Scientist: A protein surface that mixes charged, polar and greasy side chains poses a chemical problem: a binder must cover the greasy parts while replacing the water it strips from the rest. Here that surface is a mostly helical site on a Pseudomonas TetR family transcriptional regulator, and the binder is an antibody Fv.

The target sequence, possibly a single domain, is: MRDKATALRNQMVDVMERFANENPGIPAQVLMAGLGELVVQFSVSQVGPGMTIRFLDDLREAVQRLGQAH

The starting Fv is: VH: EVQLVESGGGLVQPDGSLRLSCAVSGYSISDFFVHNWIRQAPGKGLEWVASVDQYGNTYYNPSVKGRITISRDDSKNTFYLQMNSLRAEDTAVYYCARGFKVAPINIMSVWGQGTLVTVSS VL: DIQLTQSPSSLSASVGDRVTITCRASQSLRDEYNNQLNWYQQKPGKAPKLLIYAASSLKSGVPSRFSGSGSGTDFTLTISSLQPEDFATYYCQQTLTNLFTFGQGTKVEIK

Colleague: Numbering runs sequentially along each chain, with no antibody scheme. All structures and binding changes here come from computer prediction, and none is a laboratory measurement. The starting Fv, which is the current lead, has no reliable placement on the target, so its contacts are unknown.

Scientist: Take heavy-chain F32→I, in CDR-H1, with light-chain Y33→F, in CDR-L1. What is the expected affinity change?

Colleague: A decrease. This variant has no reliable placement either. It removes a ring at one position and a hydroxyl at the other, and their effects cannot be separated.

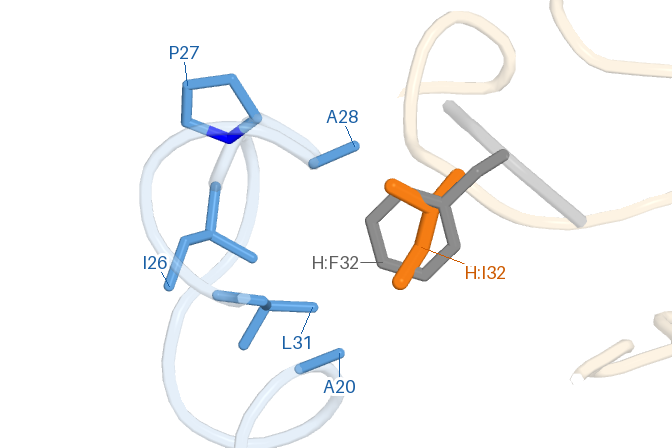
Heavy-chain F32→I with target A20, I26, P27, A28 and L31; in the close-ups, the old side chain is gray, the new one orange and the target blue. Throughout, dashed lines are the polar contacts of just the one model drawn; the text counts only contacts that most of the models share.

Scientist: With heavy-chain F100→N, in CDR-H3, is the binder predicted to become less sticky?

Colleague: Yes, less sticky. The pose remains uncertain, but trading a large hydrophobic ring for a small amide may remove useful packing surface.

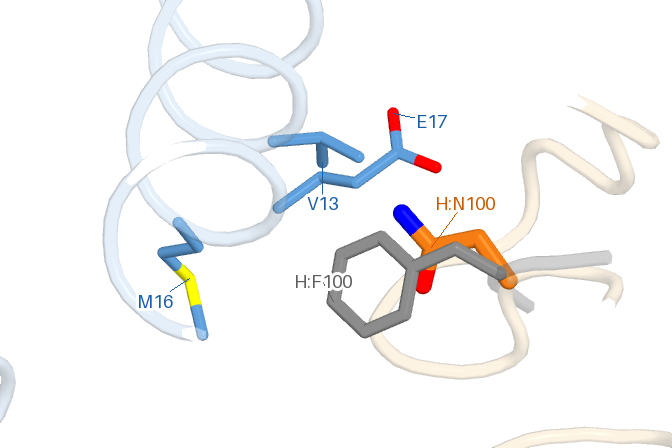
Heavy-chain F100→N with target V13, M16 and E17.

Scientist: Classify light-chain S60→D, in CDR-L2, as predicted to be affinity-enhancing, affinity-reducing or neutral.

Colleague: Neutral, so the starting design stays. The aspartate forms a salt bridge with target R18 but also presses against the negative D14. Attraction and repulsion may roughly cancel.

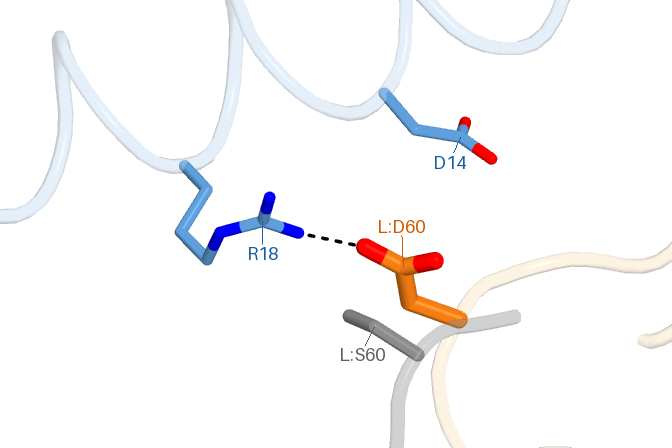
Light-chain S60→D with target D14 and R18.

Scientist: What affinity change is expected from heavy-chain R98→N, in CDR-H3, together with light-chain S60→R?

Colleague: A decrease. One chain loses a positive charge and the other gains one, and without a trustworthy pose neither mutation can be singled out.

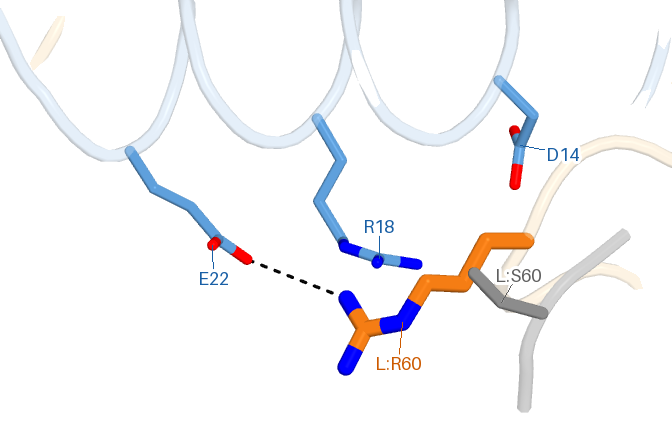
Light-chain S60→R with target D14, R18 and E22.

Scientist: Does heavy-chain F32→A, paired with Y53→H in the light-chain framework, make the modelled binder less sticky?

Colleague: It does, again with no settled pose. Both variants that remove the F32 ring fare worse, which hints that it is useful, though each carries a second mutation.

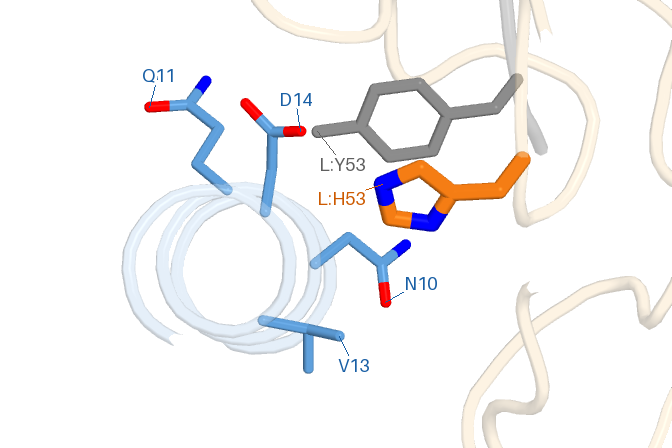
Light-chain Y53→H with target N10, Q11, V13 and D14.

Scientist: How would you classify light-chain Y33→D combined with light-chain S57→H, in CDR-L2?

Colleague: Neutral in the prediction. The placement is still uncertain, so there are no contacts to explain the result.

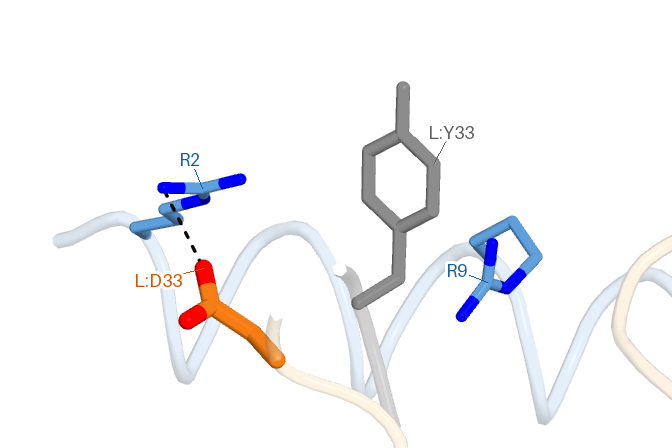
Light-chain Y33→D with target R2 and R9.

Scientist: Take heavy-chain I107→R, in CDR-H3, with light-chain R30→S, in CDR-L1. What is the expected affinity change?

Colleague: An increase, and this variant becomes the current lead. It has a defined pose, in which R107 lies against target D14 and forms salt bridges with both D14 and E17. Those acids sit about one helical turn apart, so a single arginine can reach both, offering a charge that isoleucine lacks. That is a plausible source of the gain. Light-chain S30 makes no lasting contact, but removing its arginine could also contribute.

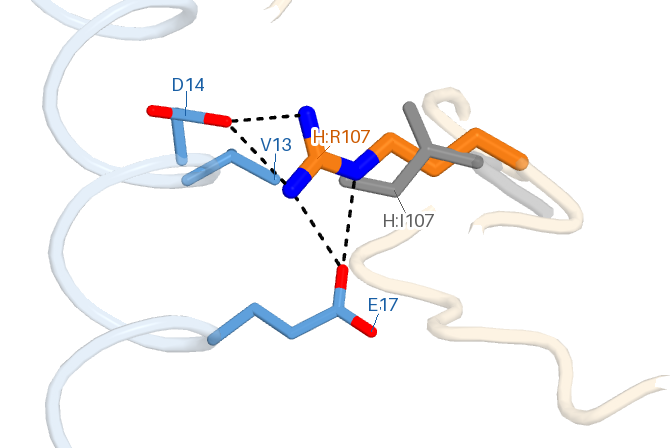
Heavy-chain I107→R with target V13, D14 and E17.

Scientist: Heavy-chain S28, in CDR-H1, has no consistent contact in the current lead. With S28→F, is the binder predicted to become less sticky?

Colleague: No, stickier, and the mutation is carried forward. The ring rests on P24 and G25 in a target loop, while heavy-chain F32 gains packing against target A20, I26 and P27. Proline and glycine offer a surface that a flat ring can cover, and this probably helps seat CDR-H1 as a whole.

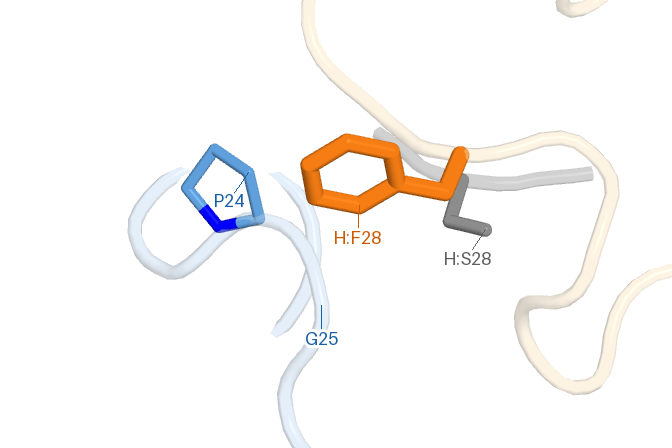
Heavy-chain S28→F with target P24 and G25.

Scientist: Heavy-chain A103, in CDR-H3, makes no regular contact with the target. How do the predictions classify A103→G?

Colleague: Affinity-enhancing, so it joins the current lead. Glycine makes no regular contact either, leaving the gain unexplained by contacts. Its greater backbone freedom may let the loop fit more comfortably.

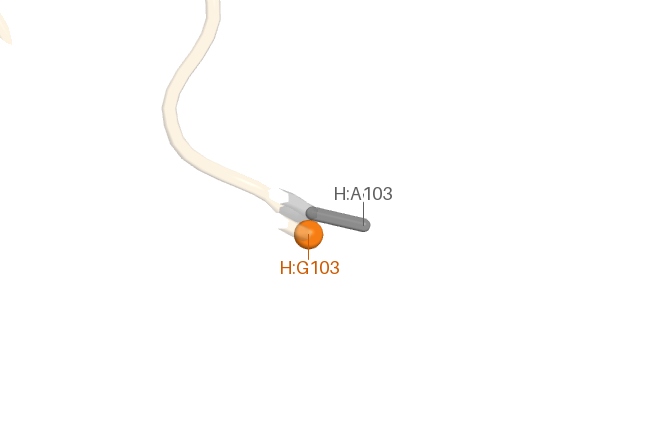
Heavy-chain A103→G, with no target residue near enough to draw.

Scientist: Neither heavy-chain I29, in CDR-H1, nor heavy-chain T58, in CDR-H2, steadily touches the target. What affinity change is expected from I29→V with T58→K?

Colleague: None to speak of, and the current lead stays. Neither new side chain engages the target. Heavy-chain F32 loses its packing on target A20, apparently at little cost.

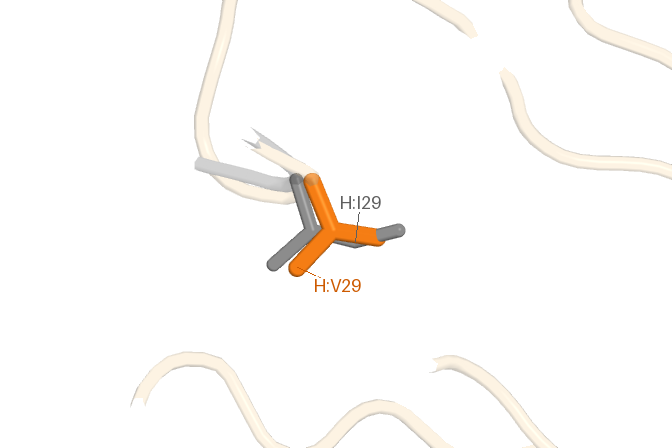
Heavy-chain I29→V from the paired variant, with no target residue within drawing range.

Scientist: With heavy-chain I29→V alone, at that same noncontacting position, is the modelled binder less sticky?

Colleague: No, about equally sticky. Valine also stays off the target, and probably fills the same structural role with one carbon fewer.

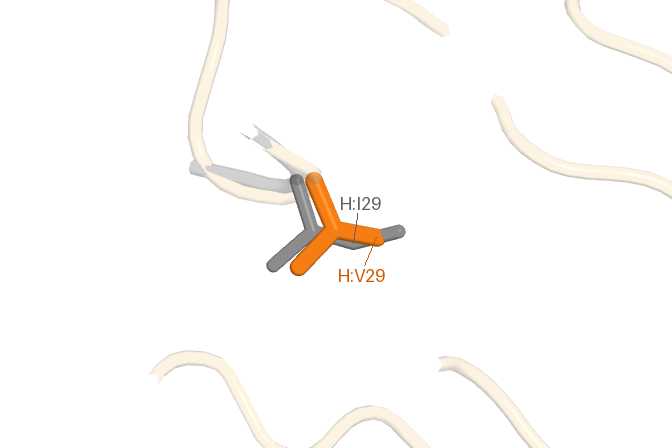
Heavy-chain I29→V alone, with no target residue close enough to show.

Scientist: Light-chain Y33 lies against target R2 in the current lead. What is the predicted class for Y33→T?

Colleague: Neutral, so tyrosine stays. Threonine keeps the R2 contact and adds packing and a hydrogen bond with target T6. These may simply make up for the lost ring surface.

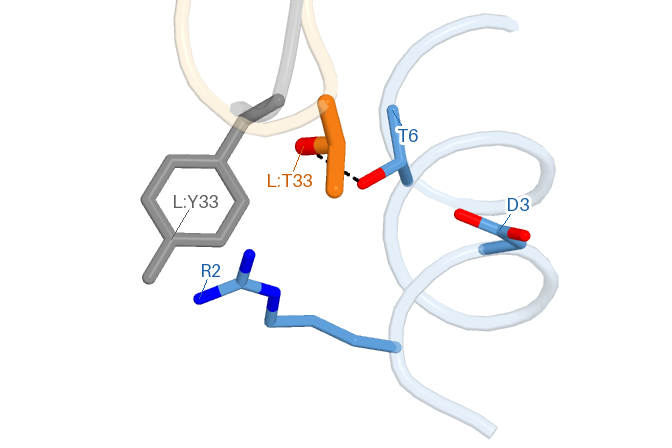
Light-chain Y33→T with target R2, D3 and T6.

Scientist: Light-chain S57 hydrogen-bonds to target N10. What is the expected affinity change for S57→D?

Colleague: A decrease. Aspartate keeps the hydrogen bond and packs against N10, as heavy-chain I105 now does too. Light-chain Y33 leaves target R2 and gains a backbone hydrogen bond with R9. The contacts give no clear cause, but placing a charge against a neutral amide may cost more in lost water than it returns.

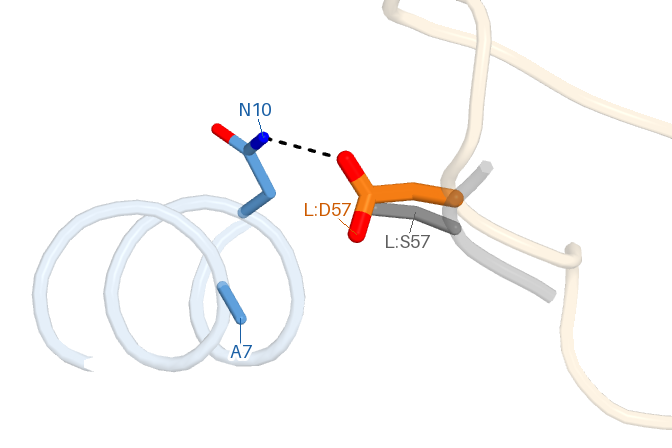
Light-chain S57→D with target A7 and N10.

Scientist: Heavy-chain T58 still has no steady target contact. Does T58→K alone make the binder less sticky in the prediction?

Colleague: No, it is about as sticky as the current lead. The lysine finds no target partner, so its charge probably stays in water.

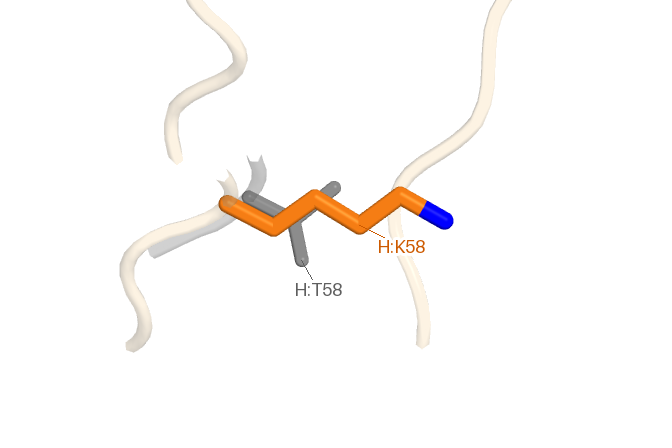
Heavy-chain T58→K, with no target residue near enough to draw.

Scientist: Light-chain Q36, in CDR-L1, also lacks a lasting contact. How would you classify Q36→Y?

Colleague: Predicted neutral, and it is not kept. Tyrosine does not engage the target either. An added ring seems to offer little without a surface to cover.

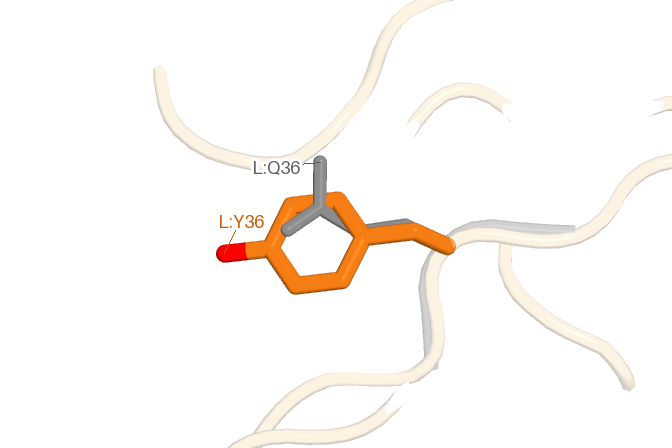
Light-chain Q36→Y, with no target residue within drawing range.

Scientist: Light-chain N34, in CDR-L1, hydrogen-bonds to target R9, while light-chain S56, in CDR-L2, has no stable contact. What affinity change is expected from N34→G with S56→D?

Colleague: A decrease. Glycine loses the bond to R9, and the aspartate only grazes target N10. R9 instead meets heavy-chain I105 and the backbone of light-chain Y33, which leaves target R2. The missing amide may matter, but so may the added charge.

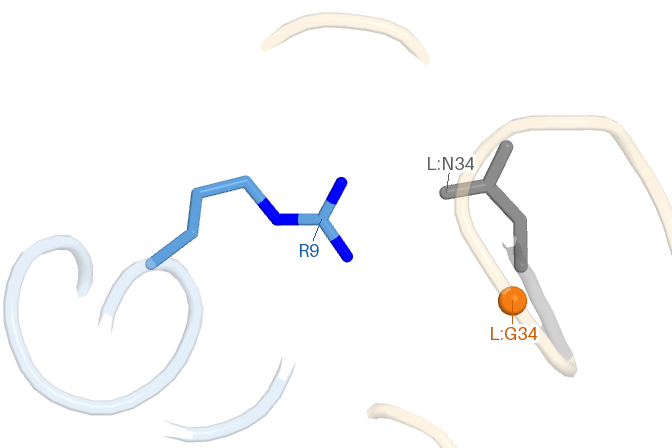
Light-chain N34→G with target R9.

Scientist: Starting again from that hydrogen bond to target R9, does light-chain N34→D alone leave the modelled binder less sticky?

Colleague: Yes, less sticky, even though the aspartate forms a salt bridge with R9. Elsewhere, heavy-chain I105 loses its packing on target V13, light-chain Y33 loses R2, and light-chain S60 loses a hydrogen bond to D14. The new pairing may shift the binder at the expense of other contacts. Both variants lacking N34 fare worse, which suggests that the neutral amide suits this spot.

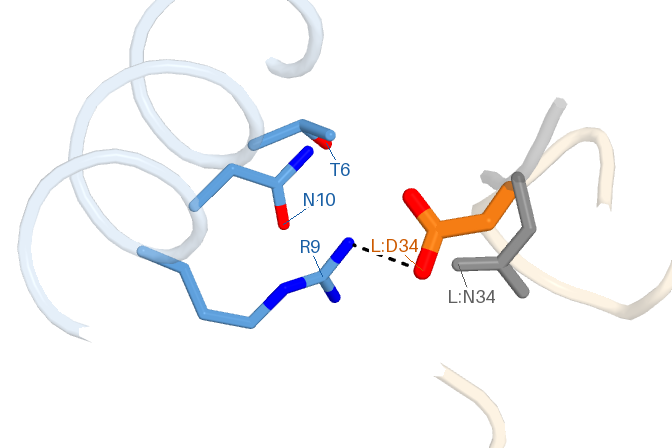
Light-chain N34→D with target T6, R9 and N10.

Scientist: Heavy-chain P104, in CDR-H3, just brushes target R9. How do the predictions classify P104→R?

Colleague: Neutral, so proline stays. The arginine only skims target A69. Light-chain Y33 trades target R2 for packing on L66 and a backbone hydrogen bond with R9, and light-chain N34 gains a hydrogen bond to N10. These exchanges appear to balance out.

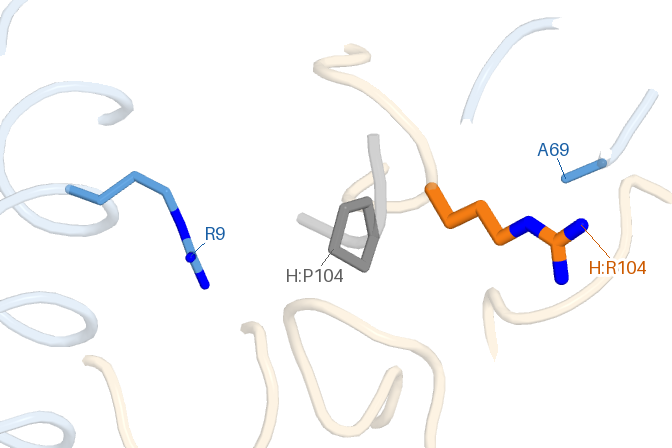
Heavy-chain P104→R with target R9 and A69.

Scientist: Which design comes out best overall?

Colleague: The one carrying heavy-chain S28→F, A103→G and I107→R with light-chain R30→S. It is predicted to bind far better than the start, although its modelled interface is only moderately confident.

Its sequence is: VH: EVQLVESGGGLVQPDGSLRLSCAVSGYFISDFFVHNWIRQAPGKGLEWVASVDQYGNTYYNPSVKGRITISRDDSKNTFYLQMNSLRAEDTAVYYCARGFKVGPINRMSVWGQGTLVTVSS VL: DIQLTQSPSSLSASVGDRVTITCRASQSLSDEYNNQLNWYQQKPGKAPKLLIYAASSLKSGVPSRFSGSGSGTDFTLTISSLQPEDFATYYCQQTLTNLFTFGQGTKVEIK

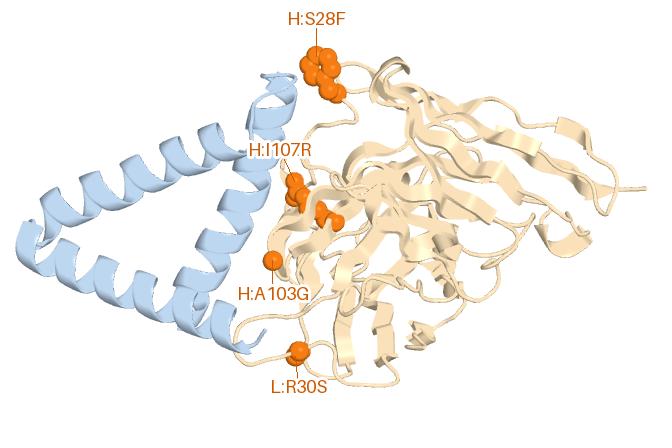
The final complex, with the target pale blue, the binder pale orange and the side chains that differ from the start as orange spheres.

Scientist: What does this target want from a binder?

Colleague: The predictions favor positive charge facing its acidic pair. Heavy-chain R107 bridges target D14 and E17, and heavy-chain R98 also pairs with E17 while hydrogen-bonding to N21. Heavy-chain S109 adds a hydrogen bond to E17.

They also favor aromatic rings over the nonpolar patches. Heavy-chain F28 covers target P24 and G25, and heavy-chain F32 covers A20, I26, P27, A28 and L31. Heavy-chain F100 lies on target V13, M16 and E17, with heavy-chain V102 and I105 also meeting V13. Within that binder loop, glycine is preferred to alanine at position 103, perhaps for flexibility.

On the light-chain side, the models favor neutral hydrogen-bonding groups: N34 for target R9, Y53 and S57 for N10, and S60 for D14. Light-chain position 33 accepts threonine as well as tyrosine.

The predictions argue against replacing heavy-chain F100 with a small polar residue and, less firmly, against shrinking heavy-chain F32. They also argue against aspartate at light-chain 34 or 57, even where it forms a salt bridge or keeps a hydrogen bond. Adding charge or bulk that does not reach the target, as at heavy-chain 58 or light-chain 36, brings no predicted gain.